Researcher: The target is a Pseudomonas TnsA endonuclease N-terminal domain-containing protein.

Target sequence: MNQPIEVRNVAKRNGYGKHLLFFPSRKTHAQVVCHSVLEADYCVHLEYDPMVVRYCSQPGELQLEVDGRLRRYWPDFRIDNANHHYYTEVKLNFEELSDRVWATLRSAQALLREQGSHLNFADVKCIRQADRLRNLKFLYFHSFNVGADEFGGCLRMLSTLSFPITLRQLLTHSAEVRERAIYRAMFERLLIFDLSQRLTLDTPLSGGCDEYQ

Starting minibinder sequence: MDVLNELLEKALEETGDFDAVFFIFIVLYPIREKMSPEELEKKVEKGVKLYESGGYEEIQKILQ

The two are predicted to dock like this:
Amino acid sequence: MNQPIEVRNVAKRNGYGKHLLFFPSRKTHAQVVCHSVLEADYCVHLEYDPMVVRYCSQPGELQLEVDGRLRRYWPDFRIDNANHHYYTEVKLNFEELSDRVWATLRSAQALLREQGSHLNFADVKCIRQADRLRNLKFLYFHSFNVGADEFGGCLRMLSTLSFPITLRQLLTHSAEVRERAIYRAMFERLLIFDLSQRLTLDTPLSGGCDEYQ
Amino acid sequence: MDVLNELLEKALEETGDFDAVFFIFIVLYPIREKMSPEELEKKVEKGVKLYESGGYEEIQKILQ
Repeated sequence: MNQPIEVRNVAKRNGYGKHLLFFPSRKTHAQVVCHSVLEADYCVHLEYDPMVVRYCSQPGELQLEVDGRLRRYWPDFRIDNANHHYYTEVKLNFEELSDRVWATLRSAQALLREQGSHLNFADVKCIRQADRLRNLKFLYFHSFNVGADEFGGCLRMLSTLSFPITLRQLLTHSAEVRERAIYRAMFERLLIFDLSQRLTLDTPLSGGCDEYQ
Repeated sequence: MDVLNELLEKALEETGDFDAVFFIFIVLYPIREKMSPEELEKKVEKGVKLYESGGYEEIQKILQ
């Protein structure tokens, strides 16, 4: 059974430059191009967010007017919900931005608001909430290679259980259901737990109320 | 397709460095089918070592 994963010092990763990462997205069935580890971390949150139907990186430029001059701006992401979309700018820290950069971002916010959309700001504090991101990365990593029939079997098993149940109890409940299928169910919010605490075998899990019973 | 995930699970057990393992997952998953199991194993081992030393640029160059 897996132990809680220790958090390493992230200082080594902060030196990572503008190299391209190809995030394997389940929602888009494609690779999403990320320009940093932080952008890839943000994609994990988008994969988990039930409101996000699809998303893409580098959705194209916006033409802005800043101090009487035309300026081009490229948001990092476009996110589509069921009946609207929005954009996100990802940065390590928004508080240290120059006035010129802020003028551009506020102009982009205003333009998008006029179009019925908005510009979301995602910084390291919101993206890298320690236990939450670690839990989601663990679940996402382990949610791959789970076939439709296998996952269907997992869902049928879940429908027979009473909740709450610990992860330990769930992982030992059936020899036919691999733990990967359970981790996928957790990532898809069919099993609910406190993401703010490090996931362990003693973590209590809840079902979506009557959804599984 | 379980080969890459199995290799990364073993690397996680041996190193305890989930951030390294997840980074290697992102880098290798898109191209995993272009490699034999032996090639994947070597790239996972090299990637984890390079990540610990801070060689992110080199990791991407080697793996992609």

Modeller: All structures and binding effects here are computed predictions, not experimental measurements.

Researcher: Would you expect mutating the binder's tyrosine 29 to tryptophan to help it engage the target?

Modeller: No, it is predicted to hinder engagement, so Tyr29 stays. Either ring on helix 2 rests against target Pro24 and Phe144, but the binder shifts with tryptophan, perhaps to accommodate its bulk.

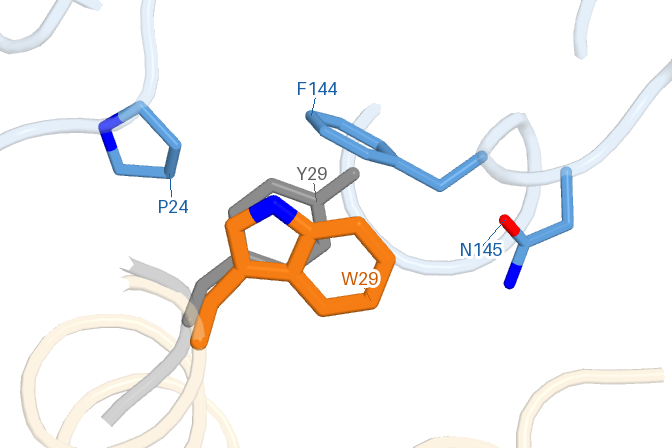
Tyrosine 29 to tryptophan, with the old side chain gray, the new one orange, and target Pro24, Phe144 and Asn145 blue. Only one of the repeated predictions is pictured each time, with dashes for its possible hydrogen bonds; the text counts only contacts that most of the models share.

Researcher: Give me a call on tyrosine 29 to phenylalanine: keep, cut, or indifferent?

Modeller: Cut; predicted binding is far worse. Only a hydroxyl is removed from the ring that meets target Pro24 and Phe144, yet this variant cannot be placed reliably on the target, so contacts offer no explanation.

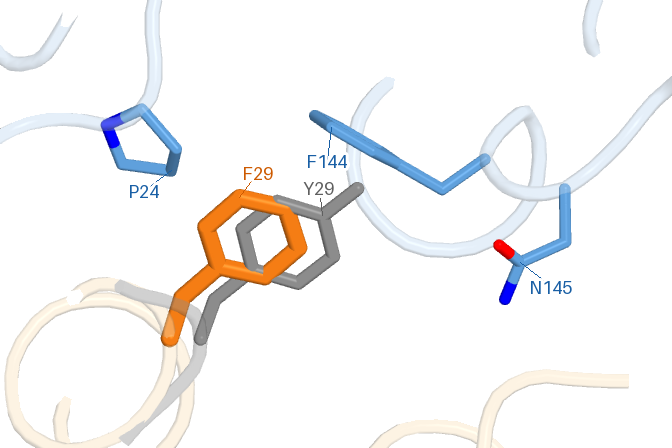
Tyrosine 29 to phenylalanine, with target Pro24, Phe144 and Asn145.

Researcher: Does aspartate 17 to asparagine make the binder stick better?

Modeller: No, modelled binding worsens, so Asp17 stays. Neither residue in this loop touches the target consistently. Removing the charge comes with a shift in the binder's placement, but no direct contact explains the loss.

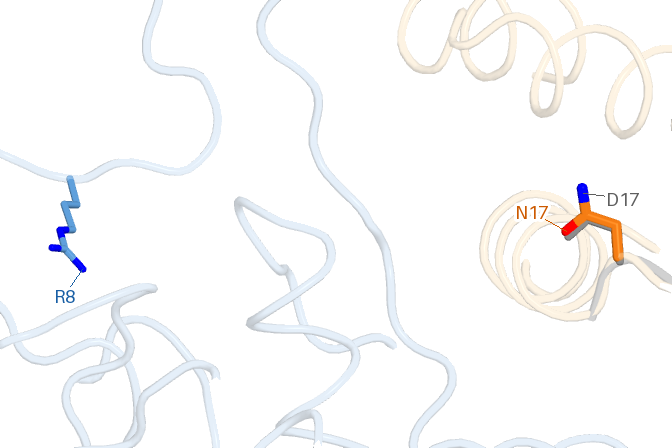
Aspartate 17 to asparagine, with target Arg8.

Researcher: What is the expected outcome of phenylalanine 22 to tryptophan together with phenylalanine 23 to tyrosine?

Modeller: Likely improved over the best design so far, and both carry forward. On helix 2, Trp22 retains target Val44, Lys137 and Phe141, and its broader ring also reaches target Phe23 and Tyr140. Binder Tyr23 keeps target Val37 but leaves Leu21.

As the binder resettles, its Val21 meets target Phe141 and its Tyr56 meets target Val37, while its Asp19 loses a salt bridge to target Lys137. Wider aromatic packing may explain the gain, though neither mutation is tested alone.

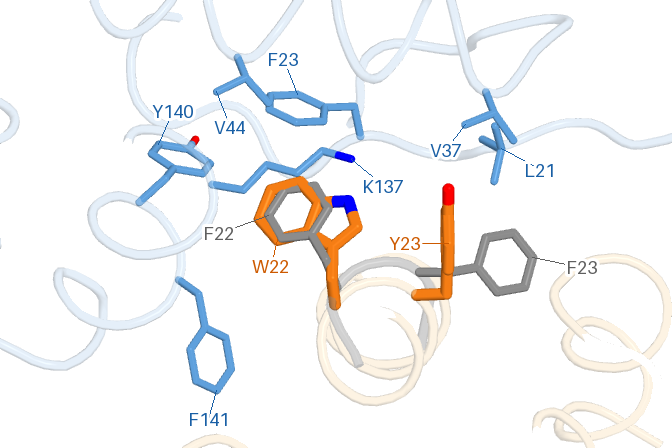
Phenylalanine 22 to tryptophan and phenylalanine 23 to tyrosine, with target Leu21, Phe23, Val37, Val44, Lys137, Tyr140 and Phe141.

Researcher: What does combining asparagine 5 to methionine, isoleucine 26 to leucine and glutamine 60 to histidine do?

Modeller: It strengthens predicted binding, and all three are kept. On helix 1, Asn5 only grazes target Phe141, Phe144 and Asn145, whereas the longer, nonpolar Met5 lies against them. Binder Leu26 keeps target Phe23 but loses Pro24. On helix 4, His60 still touches target His19 but lacks glutamine's hydrogen bond to the target Leu20 backbone. Methionine plausibly suits that aromatic patch, but the credit belongs to the set.

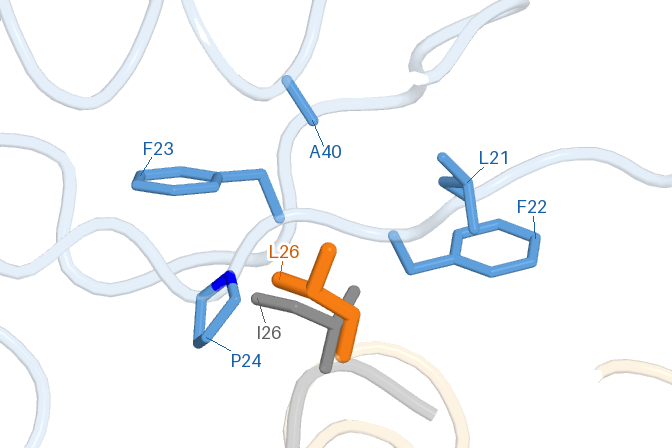
Isoleucine 26 to leucine, with target Leu21, Phe22, Phe23, Pro24 and Ala40.

Researcher: Would you expect glutamate 9 to leucine plus phenylalanine 18 to isoleucine to help?

Modeller: No, the pair is expected to hinder engagement and is dropped. On helix 1, Leu9 adds target His142 to the existing Phe141 contact. On helix 2, however, Phe18 sits against target Lys137, Phe138 and Phe141, while Ile18 merely brushes that area. The missing ring may outweigh gains elsewhere, including the restored salt bridge from binder Asp19.

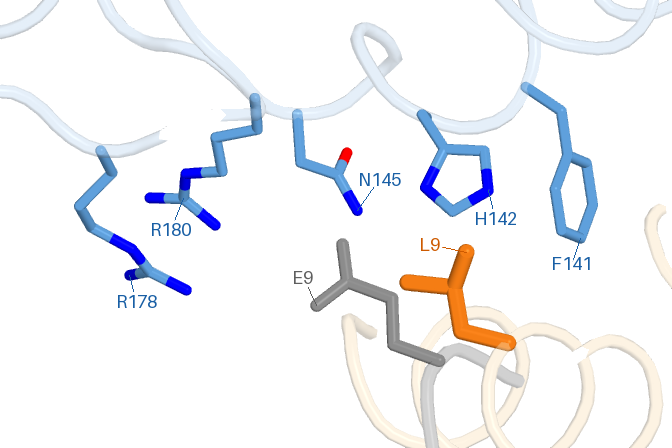
Glutamate 9 to leucine, with target Phe141, His142 and Arg180.

Researcher: Keep, cut, or indifferent on glutamate 9 to isoleucine?

Modeller: Keep; computed binding improves. Both residues touch target Phe141, and a hydrocarbon side chain probably suits that ring better than a charged one. Binder Tyr29 also picks up target Gln31.

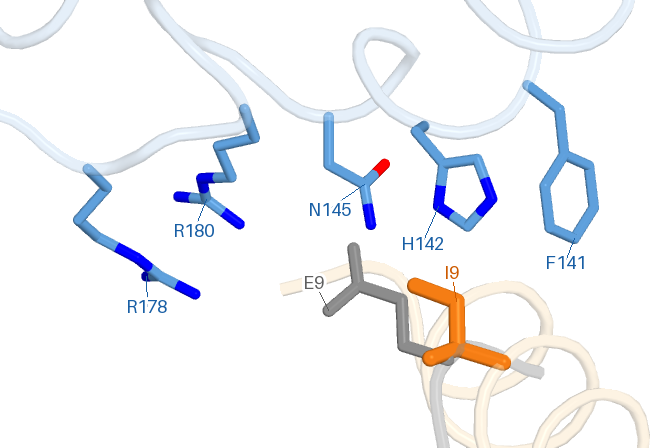
Glutamate 9 to isoleucine, with target Phe141, His142 and Arg180.

Researcher: Does the binder stick better with valine 27 to arginine and glutamate 57 to tyrosine?

Modeller: No, predicted binding is much worse, and neither is kept. Val27 on helix 2 hardly reaches target Leu21; arginine rests on it and hydrogen bonds to the target Leu20 backbone. On helix 4, Tyr57 lies against target Tyr16, giving up glutamate's salt bridge to target Lys18 and hydrogen bond to His19. Losing that acid may be costly, but the arginine could also be responsible.

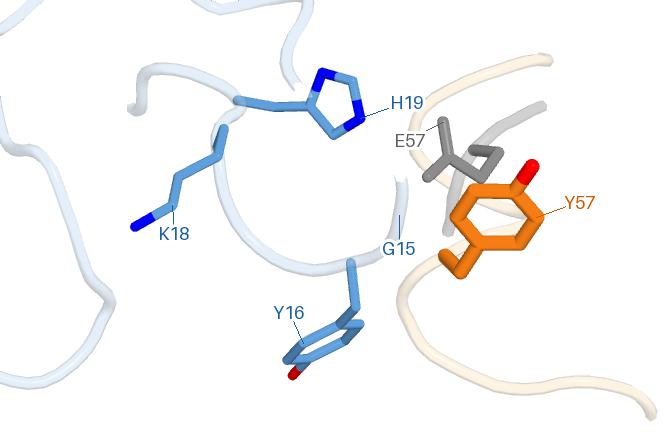
Glutamate 57 to tyrosine, with target Tyr16, Lys18 and His19.

Researcher: Report the expected outcome of leucine 26 to isoleucine with leucine 63 to glutamate.

Modeller: Likely impaired relative to the best design so far, so both leucines stay. Leu26 now nestles against target Leu21, Phe23 and Ala40, with a hydrogen bond between its backbone and that of target Phe22. Ile26 touches target Phe23 and Pro24 and lacks that bond, perhaps because it branches closer to the backbone. Binder position 63 also loses a faint contact with target Phe22, so the cause is not isolated.

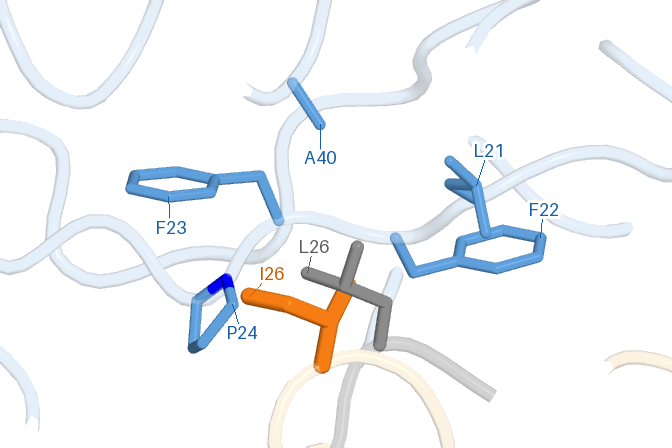
Leucine 26 to isoleucine, with target Leu21, Phe22, Phe23, Pro24 and Ala40.

Researcher: What does glutamate 57 to aspartate do to binding?

Modeller: Nothing notable; predicted binding holds steady, and Glu57 stays. The shorter acid preserves the salt bridge to target Lys18 and the hydrogen bond to His19, which probably explains the tolerance.

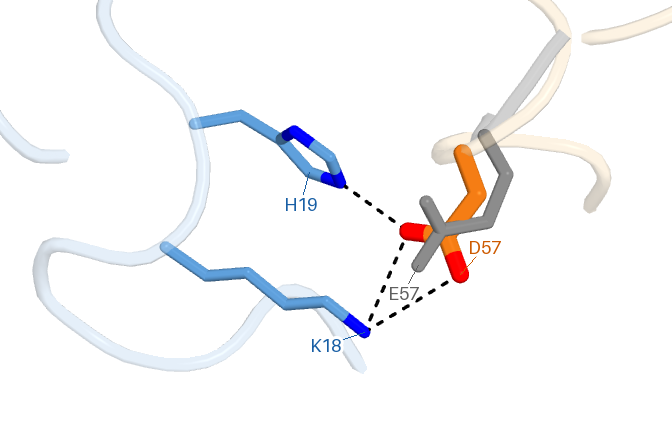
Glutamate 57 to aspartate, with target Lys18 and His19.

Researcher: Would you expect histidine 60 to threonine to help engagement?

Modeller: No, it is predicted to hinder it, so His60 remains. Threonine hydrogen bonds to target His19 where histidine lays a ring against it. Elsewhere some packing is gained, but binder Met5 leaves target Phe144 and binder Leu26 loses its backbone hydrogen bond. The ring may help seat the wider interface.

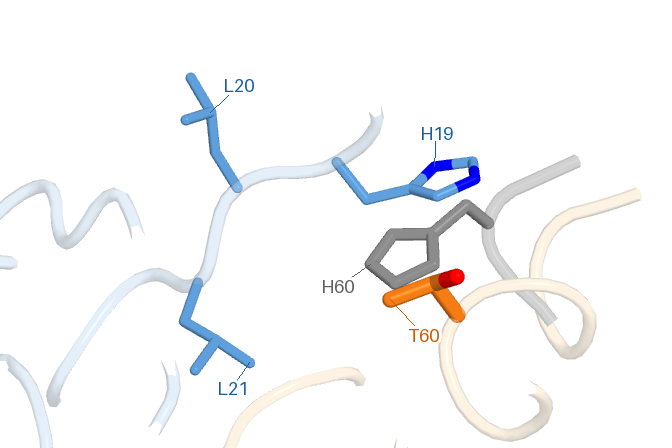
Histidine 60 to threonine, with target His19, Leu20 and Leu21.

Researcher: Your call on proline 30 to glycine?

Modeller: Cut; modelled binding worsens. In the loop after helix 2, Pro30 fits against target Phe22 and Gln31, which glycine scarcely reaches. Lost packing and a floppier backbone are both plausible causes.

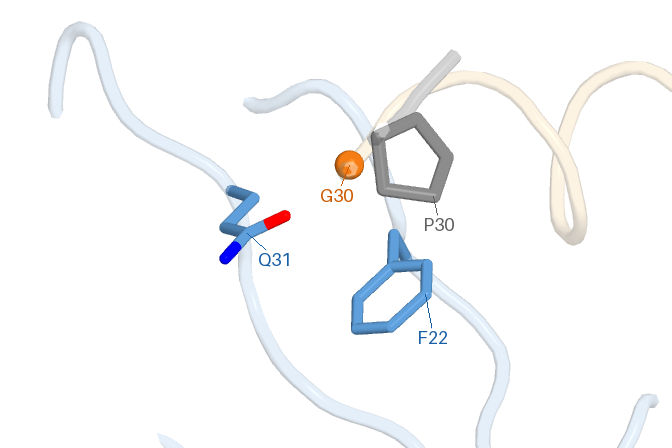
Proline 30 to glycine, with target Phe22 and Gln31.

Researcher: Does tyrosine 29 to tryptophan make the best design so far stick better?

Modeller: No, predicted binding worsens in this background too, and Tyr29 stays. Tryptophan keeps target Pro24 and Phe144 but loses Gln31. Despite some new packing elsewhere, binder Met5 leaves target Phe144 and Asn145, suggesting that the larger ring unsettles its neighbours.

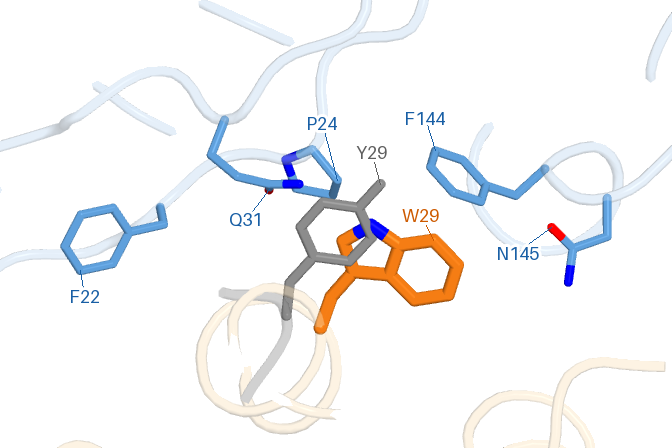
Tyrosine 29 to tryptophan, with target Pro24, Gln31, Phe144 and Asn145.

Researcher: What outcome is expected for phenylalanine 25 to methionine?

Modeller: Likely improved, making this variant the best design so far. On helix 2, Met25 keeps target Pro24 and Phe141 but releases Phe144, as does binder Tyr29. Target Asn145 loses binder Met5 but gains packing from binder Met1 and hydrogen bonds from binder Asp2 and Glu6. A flexible side chain may let the binder's amino terminus settle more favorably.

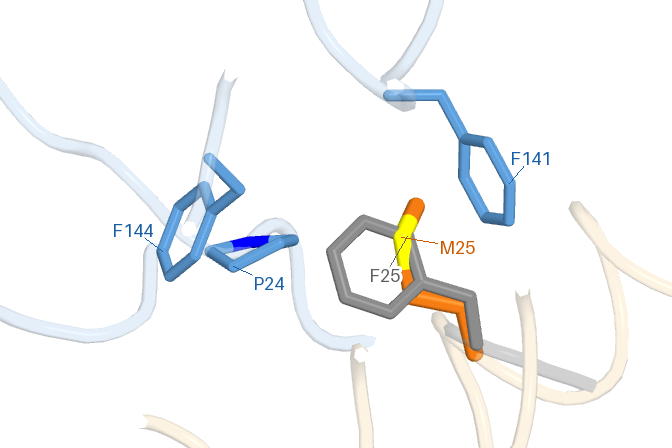
Phenylalanine 25 to methionine, with target Pro24, Phe141 and Phe144.

Researcher: What does glutamate 57 to aspartate do in this background?

Modeller: Little; computed binding is about the same, so Glu57 remains. Here glutamate touches and hydrogen bonds to target His19. Aspartate keeps the bond and trades the packing for a salt bridge to target Lys18, apparently an even exchange.

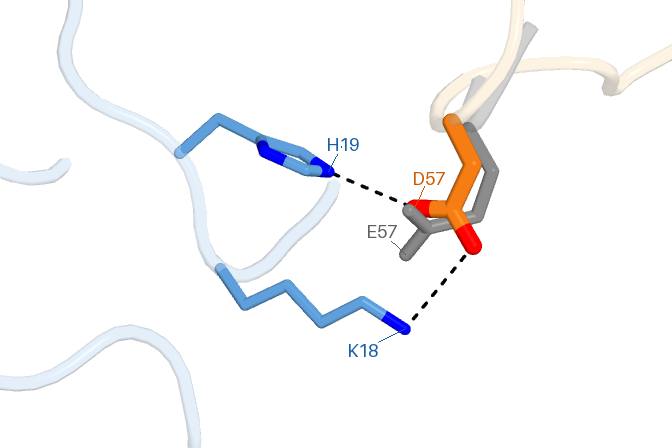
Glutamate 57 to aspartate, with target Lys18 and His19.

Researcher: Which design is best overall?

Modeller: The one carrying Met5, Ile9, Trp22, Tyr23, Met25, Leu26 and His60. It is predicted to bind far better than the start, with a confidently modelled interface.

Final sequence: MDVLMELLIKALEETGDFDAVWYIMLVLYPIREKMSPEELEKKVEKGVKLYESGGYEEIHKILQ

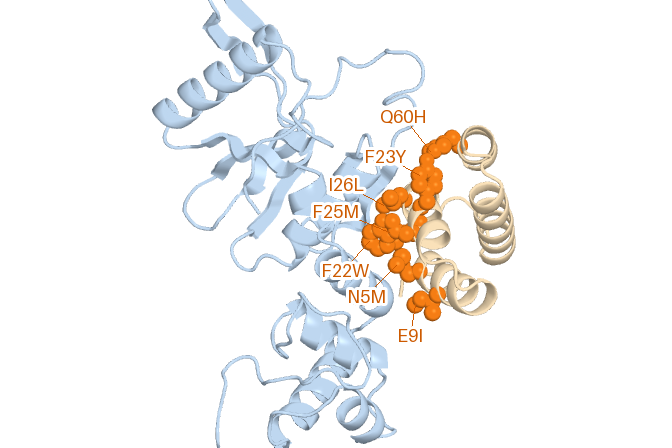
The final complex, with the target pale blue, the binder pale orange and side chains that differ from the start as orange spheres.

Researcher: What does this target want from a binder?

Modeller: The predictions favor nonpolar cover around target Phe141, supplied by binder Met5, Leu8, Ile9, Leu12, Phe18, Val21, Trp22 and Met25. Along helix 2, they favor a large aromatic at 22, flexible methionine at 25 and tyrosine at 29, followed by proline at 30. Leucine at 26 appears to suit target Leu21, Phe23 and Ala40, although the evidence for binder positions 5, 18, 22, 23 and 26 comes only from combined mutations. Near target His19, they favor histidine at binder position 60 and accept either acid at 57.

They argue against phenylalanine or tryptophan at binder position 29, asparagine at 17, glycine at 30 and threonine at 60. Less certainly, they also argue against removing the ring at 18 or the acid at 57.